# An antibody Fv against cytochrome b-c1 complex subunit 7

This site on human cytochrome b-c1 complex subunit 7 posed a mixed chemical problem. Its helices displayed hydrophobic side chains among charged and polar ones, and the neighbouring loops exposed backbone groups. A binder had to cover the oily surface while replacing the hydrogen bonds that polar groups would lose to burial.

Target sequence: AGKQAVSASGKWLDGIRKWYYNAAGFNKLGLMRDDTIYEDEDVKEAIRRLPENLYNDRMFRIKRALDLNLKHQILPKEQWTKYEEENFYLEPYLKEVIRERKEREEWAKK

Starting heavy and light variable domains: VH: EVQLVQSGAEVKKPGASVKVSCKASGYTGTFQILHWVRQAPGQGLEWIGGIVMNDESTKYRQKFQGRVTMTADTSTSTVYMELSSLRSEDTAVYYCARDDMRIIGPFIKNDLSVWGQGTLVTVSS VL: DVQVTQSPSSLSASVGDRVTITCRSSQSLSSENSYNKLSWYLHKPGKAPQLLIYETSNRFSGVPDRFSGSGSGTDFTLTISSLQPEDFATYYCMQGPNGQRTFGQGTKVEIK

In silico complex, binder last:
């Protein structure tokens, strides 16, 4: 299988992201990375735009994590969220929200 | 920057109930867990129970089961602990404390890192 | 019903001394579903408790590096490598097997 050449900085950043993912501990509670993003106004709007199933899945994961924490428990290891299986469900919506905001700001300058 | 501010001191007679409040300020989400811990004079710290603010799920220490009720009002970010059938040995300073799991933002999971100032409850004849 | 016993109940020490406090649990939980976790708190009269160590060995933000925690199973230790005047306080461990948070009875550290 061929690997596409990537920049050294791109490979280095992906390694840091994977390390953080495994070191942070949210995966043991079944959380995804995108569950944890700081909710500035763009992120809040992106969450609002989620399809109902993605929104409900996000809410379930957060509620489960809180329940596990109250009980001093973690998920069985086979249920831990894995970096390779992360789907980054919020990114398409967040990218669109940001693009739309920047277009509005450009129009406001005129 | 979360702060927990508790209601003021209470004096009660045996057999009465007391309801202590704990308001979280500086909190921007609805997902948090708050605990209640007390210290009677000359005694150590004693955990009473905890509550998930969002859905009011609770876990109580067995010795308080049946006498304690914890509730939450997410619109005011306030948790309440009511202790009934008070006895003189319930005289204590009652603290609320946040179970510091930050889901939003850089994920962290600490233990009880944010504490209220304490509420003295005195039970006397 | 988990019991958590701290040792010693009190001690006197001089500034600069190394102080060790132990915390022993009556049970060890051996389960993939459980955190192997214990936390340490500092409590001064008239003030709220303060978190020092979480998850056995992690210092909470702003806690000086003279504080360290270690241990596993049923035996845990808080060490103060060089006692300072501001370290006069009562220290508590807390463990939470089965979701029942249990504090040790406390260790009062008195500065000579």
């Amino acid at each position: 299988a061929g690997k596409q050449a990537v920049s050294a900085s791109g490979k280095w950043l992906d390694g840091i992201r994977k390390w953080y993912y495994n070191a942070a501990g949210f995966n043991k509670l079944g959380l995804m990375r995108d569950d944890t993003i700081y909710e500035d106004e763009d992120v809040k709007e992106a969450i609002r735009r989620l399809p109902e199933n993605l929104y409900n899945d996000r809410m379930f994961r957060i509620k489960r994590a809180l329940d596990l924490n109250l009980k001093h428990q973690i998920l069985p290891k086979e249920q831990w969220t894995k970096y390779e299986e992360e789907n980054f469900y919020l990114e398409p919506y967040l990218k669109e929200v940001i693009r739309e905001r920047k277009e509005r700001e450009e129009w406001a300058k005129k | 920057e979360v702060q927990l501010v508790q209601s003021g001191a209470e004096v009660k007679k045996p057999g009465a109930s007391v309801k202590v409040s704990c308001k979280a300020s500086g909190y921007t989400g609805t997902f948090q867990i708050l605990h209640w811990v007390r210290q009677a004079p000359g005694q150590g710290l004693e955990w009473i129970g905890g509550i998930v603010m969002n859905d009011e799920s609770t876990k109580y220490r067995q010795k308080f089961q049946g006498r304690v009720t914890m509730t939450a009002d997410t619109s005011t970010s306030t948790v309440y602990m009511e202790l009934s059938s008070l006895r003189s040995e319930d005289t204590a300073v009652y603290y609320c404390a946040r179970d510091d799991m930050r889901i939003i933002g850089p994920f962290i999971k600490n233990d009880l890192s944010v504490w209220g100032q304490g509420t003295l409850v005195t039970v006397s004849s | 019903d988990v019991q958590v016993t701290q040792s010693p109940s009190s001690l006197s020490a001089s500034v600069g001394d190394r102080v060790t406090i132990t915390c022993r649990s009556s049970q060890s939980l051996s389960s993939e579903n459980s955190y192997n976790k214990l936390s340490w708190y500092l409590h001064k009269p008239g003030k709220a408790p303060q978190l020092l160590i979480y998850e056995t060995s992690n210092r909470f933000s702003g806690v000086p590096d003279r504080f360290s925690g270690s241990g596993s199973g049923t035996d845990f230790t808080l060490t103060i490598s060089s006692l300072q005047p501001e370290d006069f306080a009562t220290y508590y461990c807390m463990q939470g097997p089965n979701g029942q948070r249990t504090f040790g009875q406390g260790t009062k550290v008195e500065i000579k």

All structures and binding effects described here were computed, and none was measured. Residues are numbered sequentially along each chain, without an antibody numbering scheme.

In the starting model, heavy F31, I33 and V52 gathered around target L66, while heavy F107 lay against target A24, G25, F26 and L29. Heavy D99 and K109 hydrogen-bonded to target N69, and the light chain held the target loop from H72 to P76.

## The helical face and the adjoining loop

The first variant combined heavy F31W, I51F and G105Q with light N33Q. Heavy F31 had rested on target I62 and L66, heavy I51 had grazed target L70, and heavy G105 had no lasting contact. Light N33 had shared a backbone hydrogen bond with target I74 and touched P76. The predicted verdict was neutral for binding, and the starting design was kept. Heavy W31 met target L31, D35 and I62 but left L66, suggesting an even trade of surface. Light Q33 preserved the backbone bond, which needs no particular side chain.

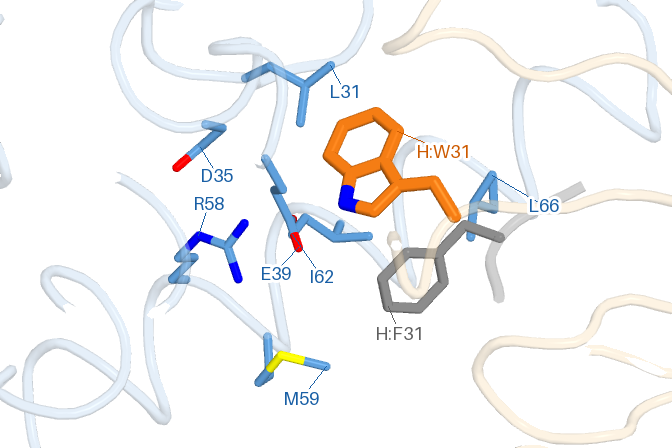
Heavy F31W near target L31, D35, I62 and L66, with the old side chain in gray, the new one in orange and target residues in blue. Throughout, dashed lines are the polar contacts of just the one model drawn; the text counts only contacts that most of the models share.

Light Y35L and G96W changed a tyrosine that lay along target H72, Q73 and I74 and a glycine whose backbone bonded to H72. With these substitutions, the modelled interaction was severely undermined, and they were dropped. No reliable pose emerged. Tryptophan may have been too large for the glycine's place, but the pair did not isolate that effect.

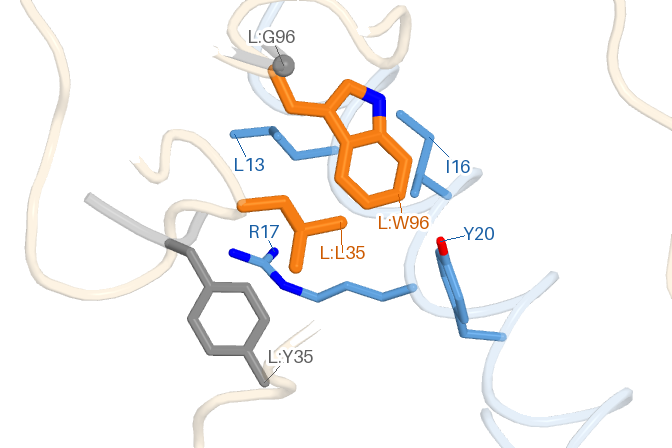
Light Y35L and G96W with target L13, I16, R17 and Y20, the earlier binder overlaid on the new pose.

Heavy M101L, I104D, G105Q and F107D all fell in CDR-H3. The methionine had touched target N69, the isoleucine had brushed Y38, the glycine had no steady partner, and the phenylalanine had covered the patch around target F26. Incorporating them left predicted affinity about the same, and they were not retained. The pose was different, however: heavy D107 formed a salt bridge with target K95, and heavy L101 met target R99. The result therefore said little about whether the original patch could tolerate a charge.

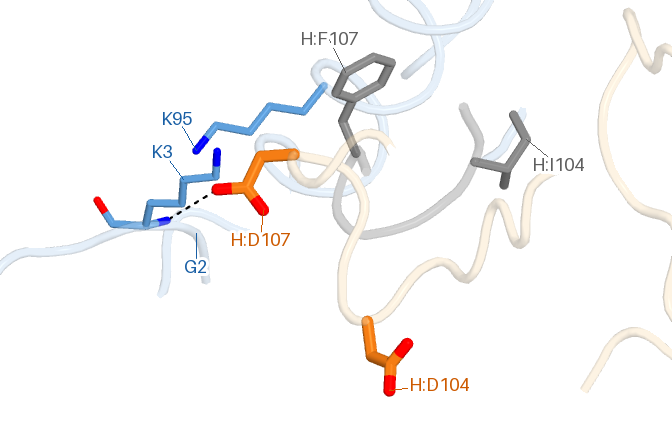
Heavy F107D and I104D with target G2, K3 and K95, the earlier binder overlaid on the new pose.

Light K37Y replaced a lysine that leaned on target H72 and hydrogen-bonded to its backbone. The computed consequence for complex formation was negligible, so lysine stayed. Tyrosine kept the packing without the hydrogen bond, while heavy I103 and I108 gained contact with target F26. These changes may have offset one another.

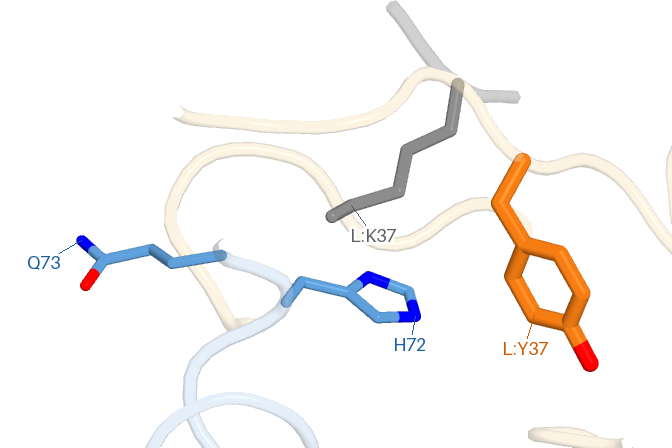
Light K37Y beside target H72 and Q73.

Light E32V and Y35H altered a glutamate that skimmed target I74 and the tyrosine lying along target H72 to I74. This variant was predicted to bind far worse and was discarded. It had no dependable pose, so contacts could not explain the loss or assign it to either substitution.

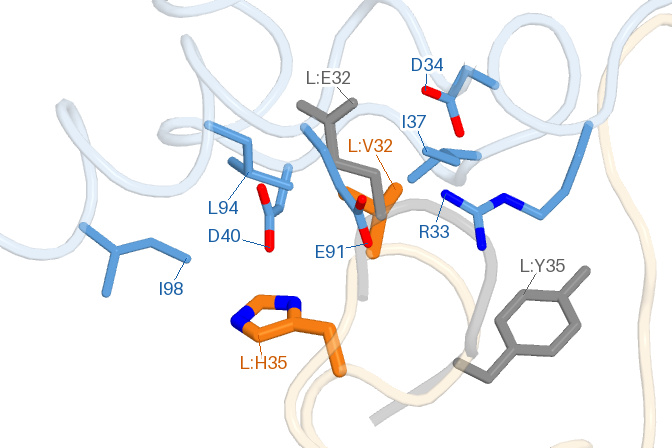
Light E32V and Y35H with target R33, D34, I37 and L94, the earlier binder overlaid on the new pose.

## The hydrophobic patches and their rims

Heavy N54I and I103F replaced an asparagine with no stable contact and an isoleucine resting on target T36. The predicted verdict was stabilizing, and this became the best design so far. Heavy I54 packed against target K63 and L66, while heavy F103 spanned target F26, L31 and T36. Both plausibly buried more nonpolar surface, since even lysine offers a hydrocarbon stem, although their separate contributions were unresolved.

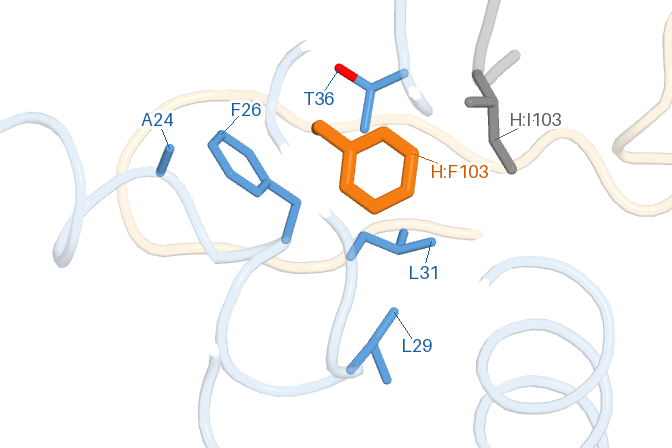
Heavy I103F among target F26, L29, L31 and T36, the earlier binder overlaid on the new pose.

On that background came heavy G29R with light Y35N, P97Q and N98Q. Heavy G29 had grazed target E39, light N98 had grazed target K71, and light P97 had no steady contact. Light Y35 had packed along target H72 to I74 and hydrogen-bonded to N69 and the H72 backbone. Owing to these changes, the computed interaction was greatly weakened, and none was kept. Without a trustworthy pose, the cause remained unclear. Each large loss so far had involved light Y35, but always alongside other substitutions.

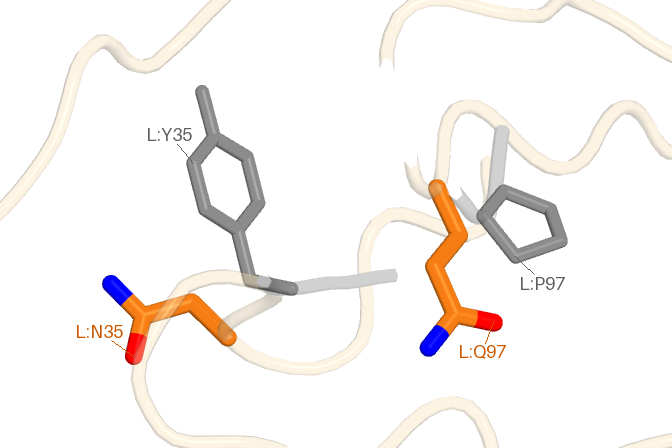
Light Y35N and P97Q, with the earlier binder overlaid on the new pose.

The next variant carried heavy G29S, I54V and P106S with light Y35V. The old heavy residues had respectively brushed target E39, packed against K63 and L66, and rested on A23, while light Y35 had held the target H72 loop. Incorporating the set probably reduced predicted affinity, and it was set aside. Light V35 retained the backbone bond and loop packing. Heavy V54 made only glancing contacts, and heavy F103 lost target F26, L31 and T36, so looser heavy-chain packing was a plausible cause.

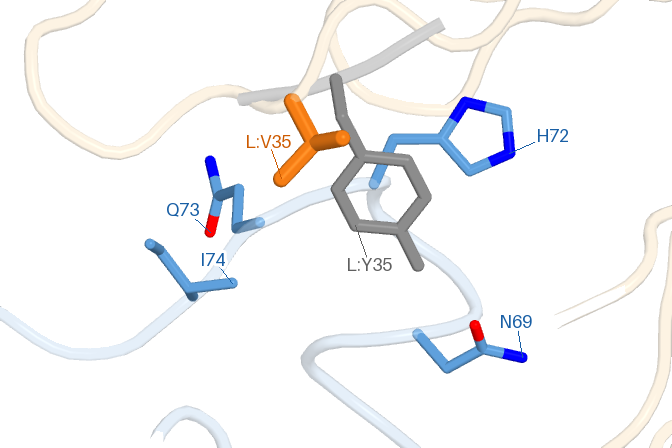
Light Y35V near target N69, H72, Q73 and I74.

Heavy F31Y, P106G and I108P were then combined with light Y35V. Heavy F31 had covered target L31, D35, I62 and L66, heavy P106 had touched target A23, and heavy I108 had met target G25 and L29. Light Y35 had lain along its usual loop. The modelled consequence for complex formation was no real difference, and the variant was not adopted. Heavy Y31 hydrogen-bonded to target E39 and R58 but left both leucines, perhaps exchanging hydrophobic burial for polar contacts of similar worth.

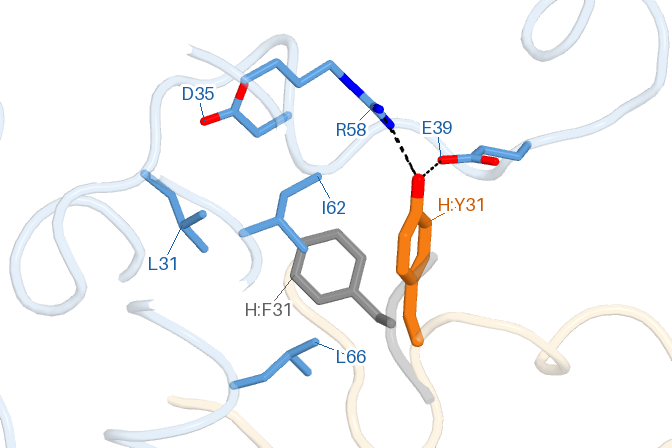
Heavy F31Y with target L31, E39, R58, I62 and L66.

## Around target N69 and H72

Heavy N110T changed an asparagine packed against target N69. The variant was expected to bind about as well and was not carried forward. Threonine only skimmed target N69, and the pose shifted. Heavy F31 and F103 lost some hydrophobic contacts, for which new hydrogen bonds, including one from heavy T28 to target K44, may have compensated.

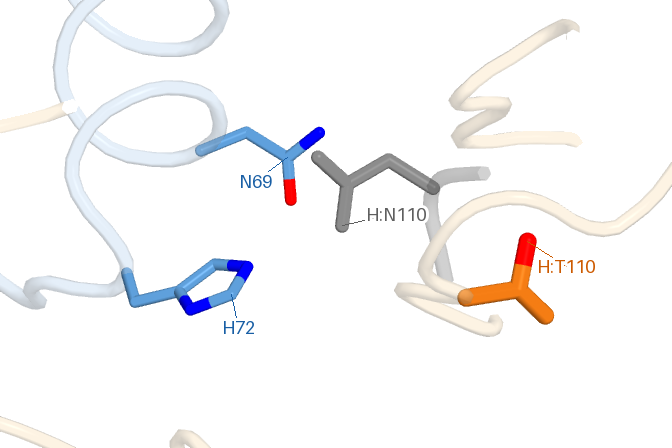
Heavy N110T beside target N69 and H72.

Heavy F31S, M101F and P106G came with light Y35L. Heavy F31 had covered the patch around target I62, heavy M101 had touched target L66 and N69, heavy P106 had met target A23, and light Y35 had lined target H72 to I74. The computed verdict was neutral for binding, leaving the best design so far unchanged. In a shifted pose, heavy F101 reached target L31, A65, L66 and N69, possibly making up for the ring removed at heavy position 31. Light L35 kept the backbone bond to target H72, so leucine there did not invariably disrupt the complex.

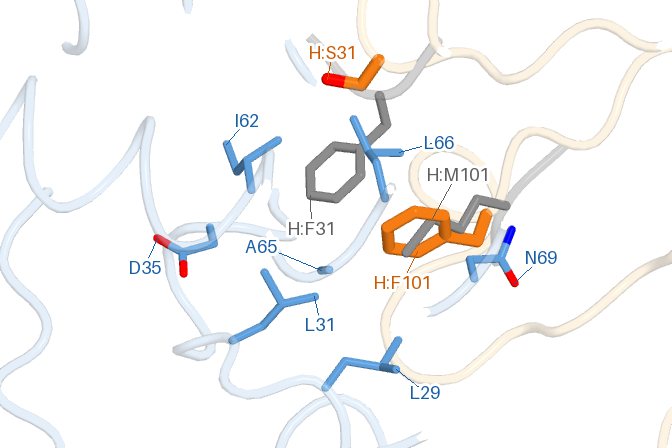
Heavy M101F and F31S among target L31, I62, A65, L66 and N69.

Heavy P106G and N110V were joined by light S34Y and K37Y. The proline had rested on target A23 and the asparagine on target N69. Light S34 had brushed target H72 and Q73, while light K37 had no steady contact in this background. Due to these substitutions, the predicted interaction was reinforced, and all four entered the best design so far. Both new tyrosines packed against target H72, as light Y35 gave up its packing on target H72 and Q73. Heavy G106 merely grazed target A24, and heavy V110 had no lasting partner. Aromatic packing around the histidine may have helped, but light K37Y alone had earlier been neutral, and no single substitution could be credited.

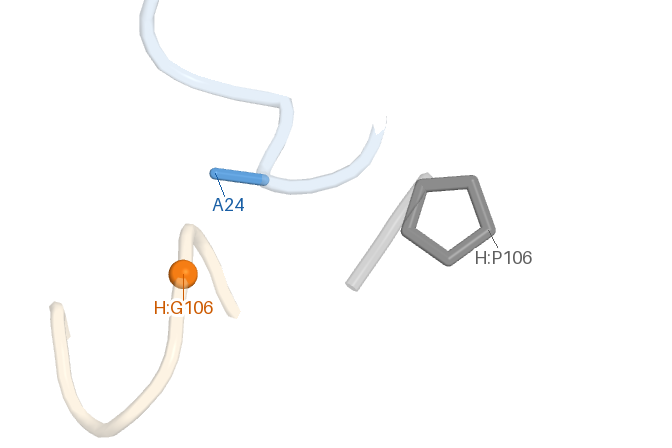
Heavy P106G near target A24, the earlier binder overlaid on the new pose.

Heavy V52I and I54Y enlarged two residues that sat on target L66, the latter also touching K63. Incorporating them probably lowered modelled affinity, and they were dropped. Heavy I52 added target L70 as heavy I33 lost it, and heavy Y54 reached target M59 but left L66. The added bulk may have displaced existing packing.

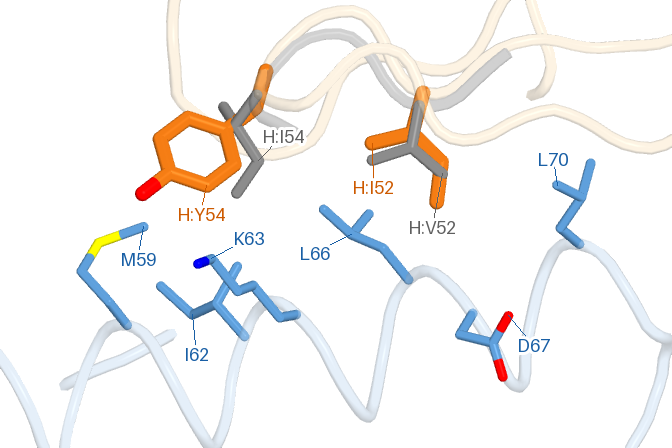
Heavy I54Y and V52I against target M59, K63, L66 and L70.

Light Y35V was next made alone. By this stage the tyrosine packed only against target I74 and shared a backbone hydrogen bond with H72. The predicted consequence for complex formation was a gain, making this the best design so far. Valine preserved both contacts, while heavy D99 and light R101 gained hydrogen bonds to target N69. With light Y34 and Y37 now covering target H72, a smaller neighbour may have let the interface settle. Such dependence on context would fit the lack of improvement in earlier variants carrying this valine.

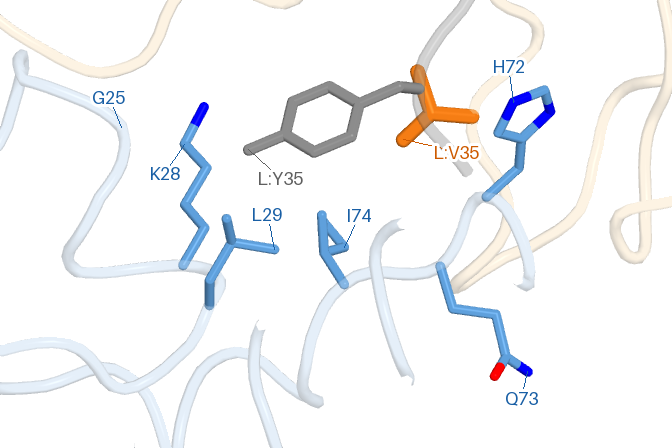
Light Y35V with target G25, K28, L29, H72, Q73 and I74.

Heavy K109R replaced a lysine that hydrogen-bonded to target N69. In the prediction, this variant probably bound worse, so lysine was retained. Arginine kept that bond and added others to the backbone of target H72 and Q73. However, heavy F107 lost its backbone bond to target A24 and its packing against G25 and L29, suggesting that the local gain came at a cost elsewhere in the loop.

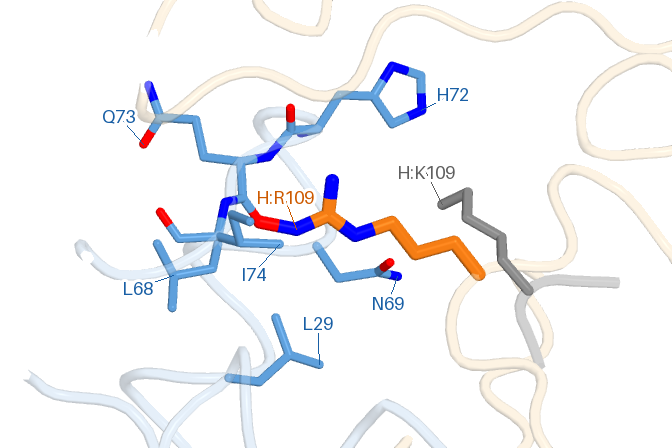
Heavy K109R near target L29, N69, H72 and Q73.

## The flanks of the interface

Heavy F103Y and light N33W changed the ring covering target F26, L31 and T36 and the asparagine whose backbone bonded to target I74. With this pair, the computed interaction was badly undermined, and neither was kept. Light W33 preserved its bond and touched target P76, but heavy Y103 lost steady contact, and the backbone bonds of heavy F107 and light V35 disappeared. A hydroxyl may have been costly to bury in that largely nonpolar patch, although the tryptophan could also have disturbed the fit.

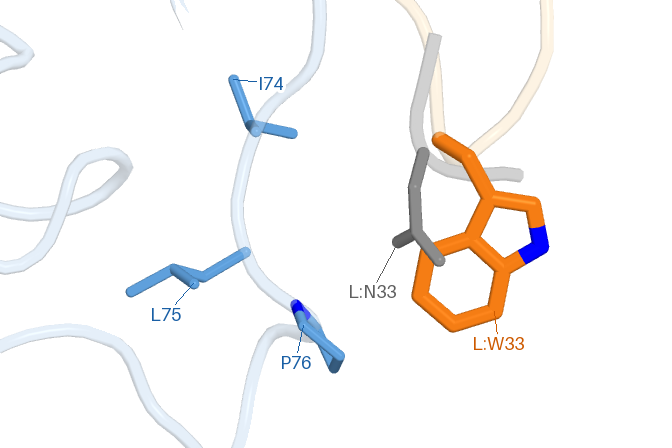
Light N33W beside target I74, L75 and P76.

Heavy Y27I replaced a tyrosine that lay against target Y38 and E39 and hydrogen-bonded to the E39 backbone. Incorporating it did not appreciably alter predicted affinity, and tyrosine stayed. Isoleucine kept only the contact with target Y38, and heavy T30 lost its backbone bond to target E39. Those polar contacts may have been worth little in competition with water.

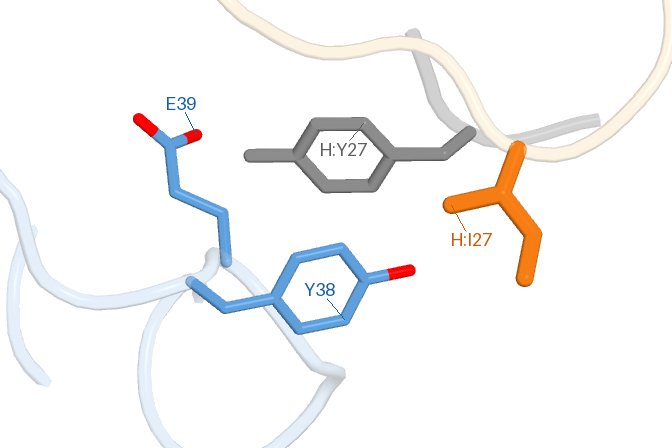
Heavy Y27I beside target Y38 and E39.

## The whole interface

The best design overall carried heavy N54I, I103F, P106G and N110V with light S34Y, Y35V and K37Y. It was predicted to bind far better than the starting design, with moderate confidence in the modelled interface.

Final sequences: VH: EVQLVQSGAEVKKPGASVKVSCKASGYTGTFQILHWVRQAPGQGLEWIGGIVMIDESTKYRQKFQGRVTMTADTSTSTVYMELSSLRSEDTAVYYCARDDMRFIGGFIKVDLSVWGQGTLVTVSS VL: DVQVTQSPSSLSASVGDRVTITCRSSQSLSSENYVNYLSWYLHKPGKAPQLLIYETSNRFSGVPDRFSGSGSGTDFTLTISSLQPEDFATYYCMQGPNGQRTFGQGTKVEIK

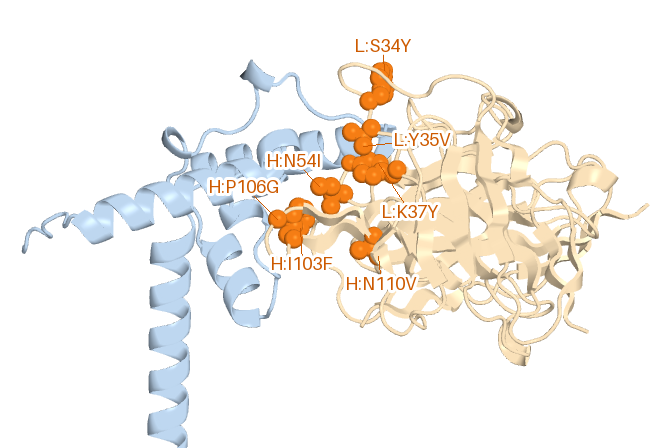
The final complex, with the target in pale blue, the binder in pale orange and side chains that differ from the start as orange spheres.

The predictions favored hydrophobic coverage of two neighbouring patches. Heavy F31, I33, V52 and I54 surrounded target L66, while heavy F103 and F107 covered the surface around target F26, L29 and L31. Medium aliphatic side chains at heavy positions 52 and 54 and phenylalanine at heavy 103 suited this arrangement.

They also favored polar partners for target N69, supplied by heavy D99, heavy K109 and light R101. At the target H72 loop, the preferred combination was tyrosines at light 34 and 37, a compact valine at light 35, and backbone hydrogen bonds from light N33, V35 and G96. Heavy position 27 appeared more tolerant.

The predictions leaned against arginine at heavy 109 and against enlarging heavy 52 and 54 together. Variants with tyrosine at heavy 103, tryptophan at light 33 or 96, or histidine or asparagine at light 35 were computed to bind far worse, though none of these substitutions was isolated. Added contacts tended to bring no predicted benefit when they displaced established hydrophobic packing or backbone hydrogen bonds.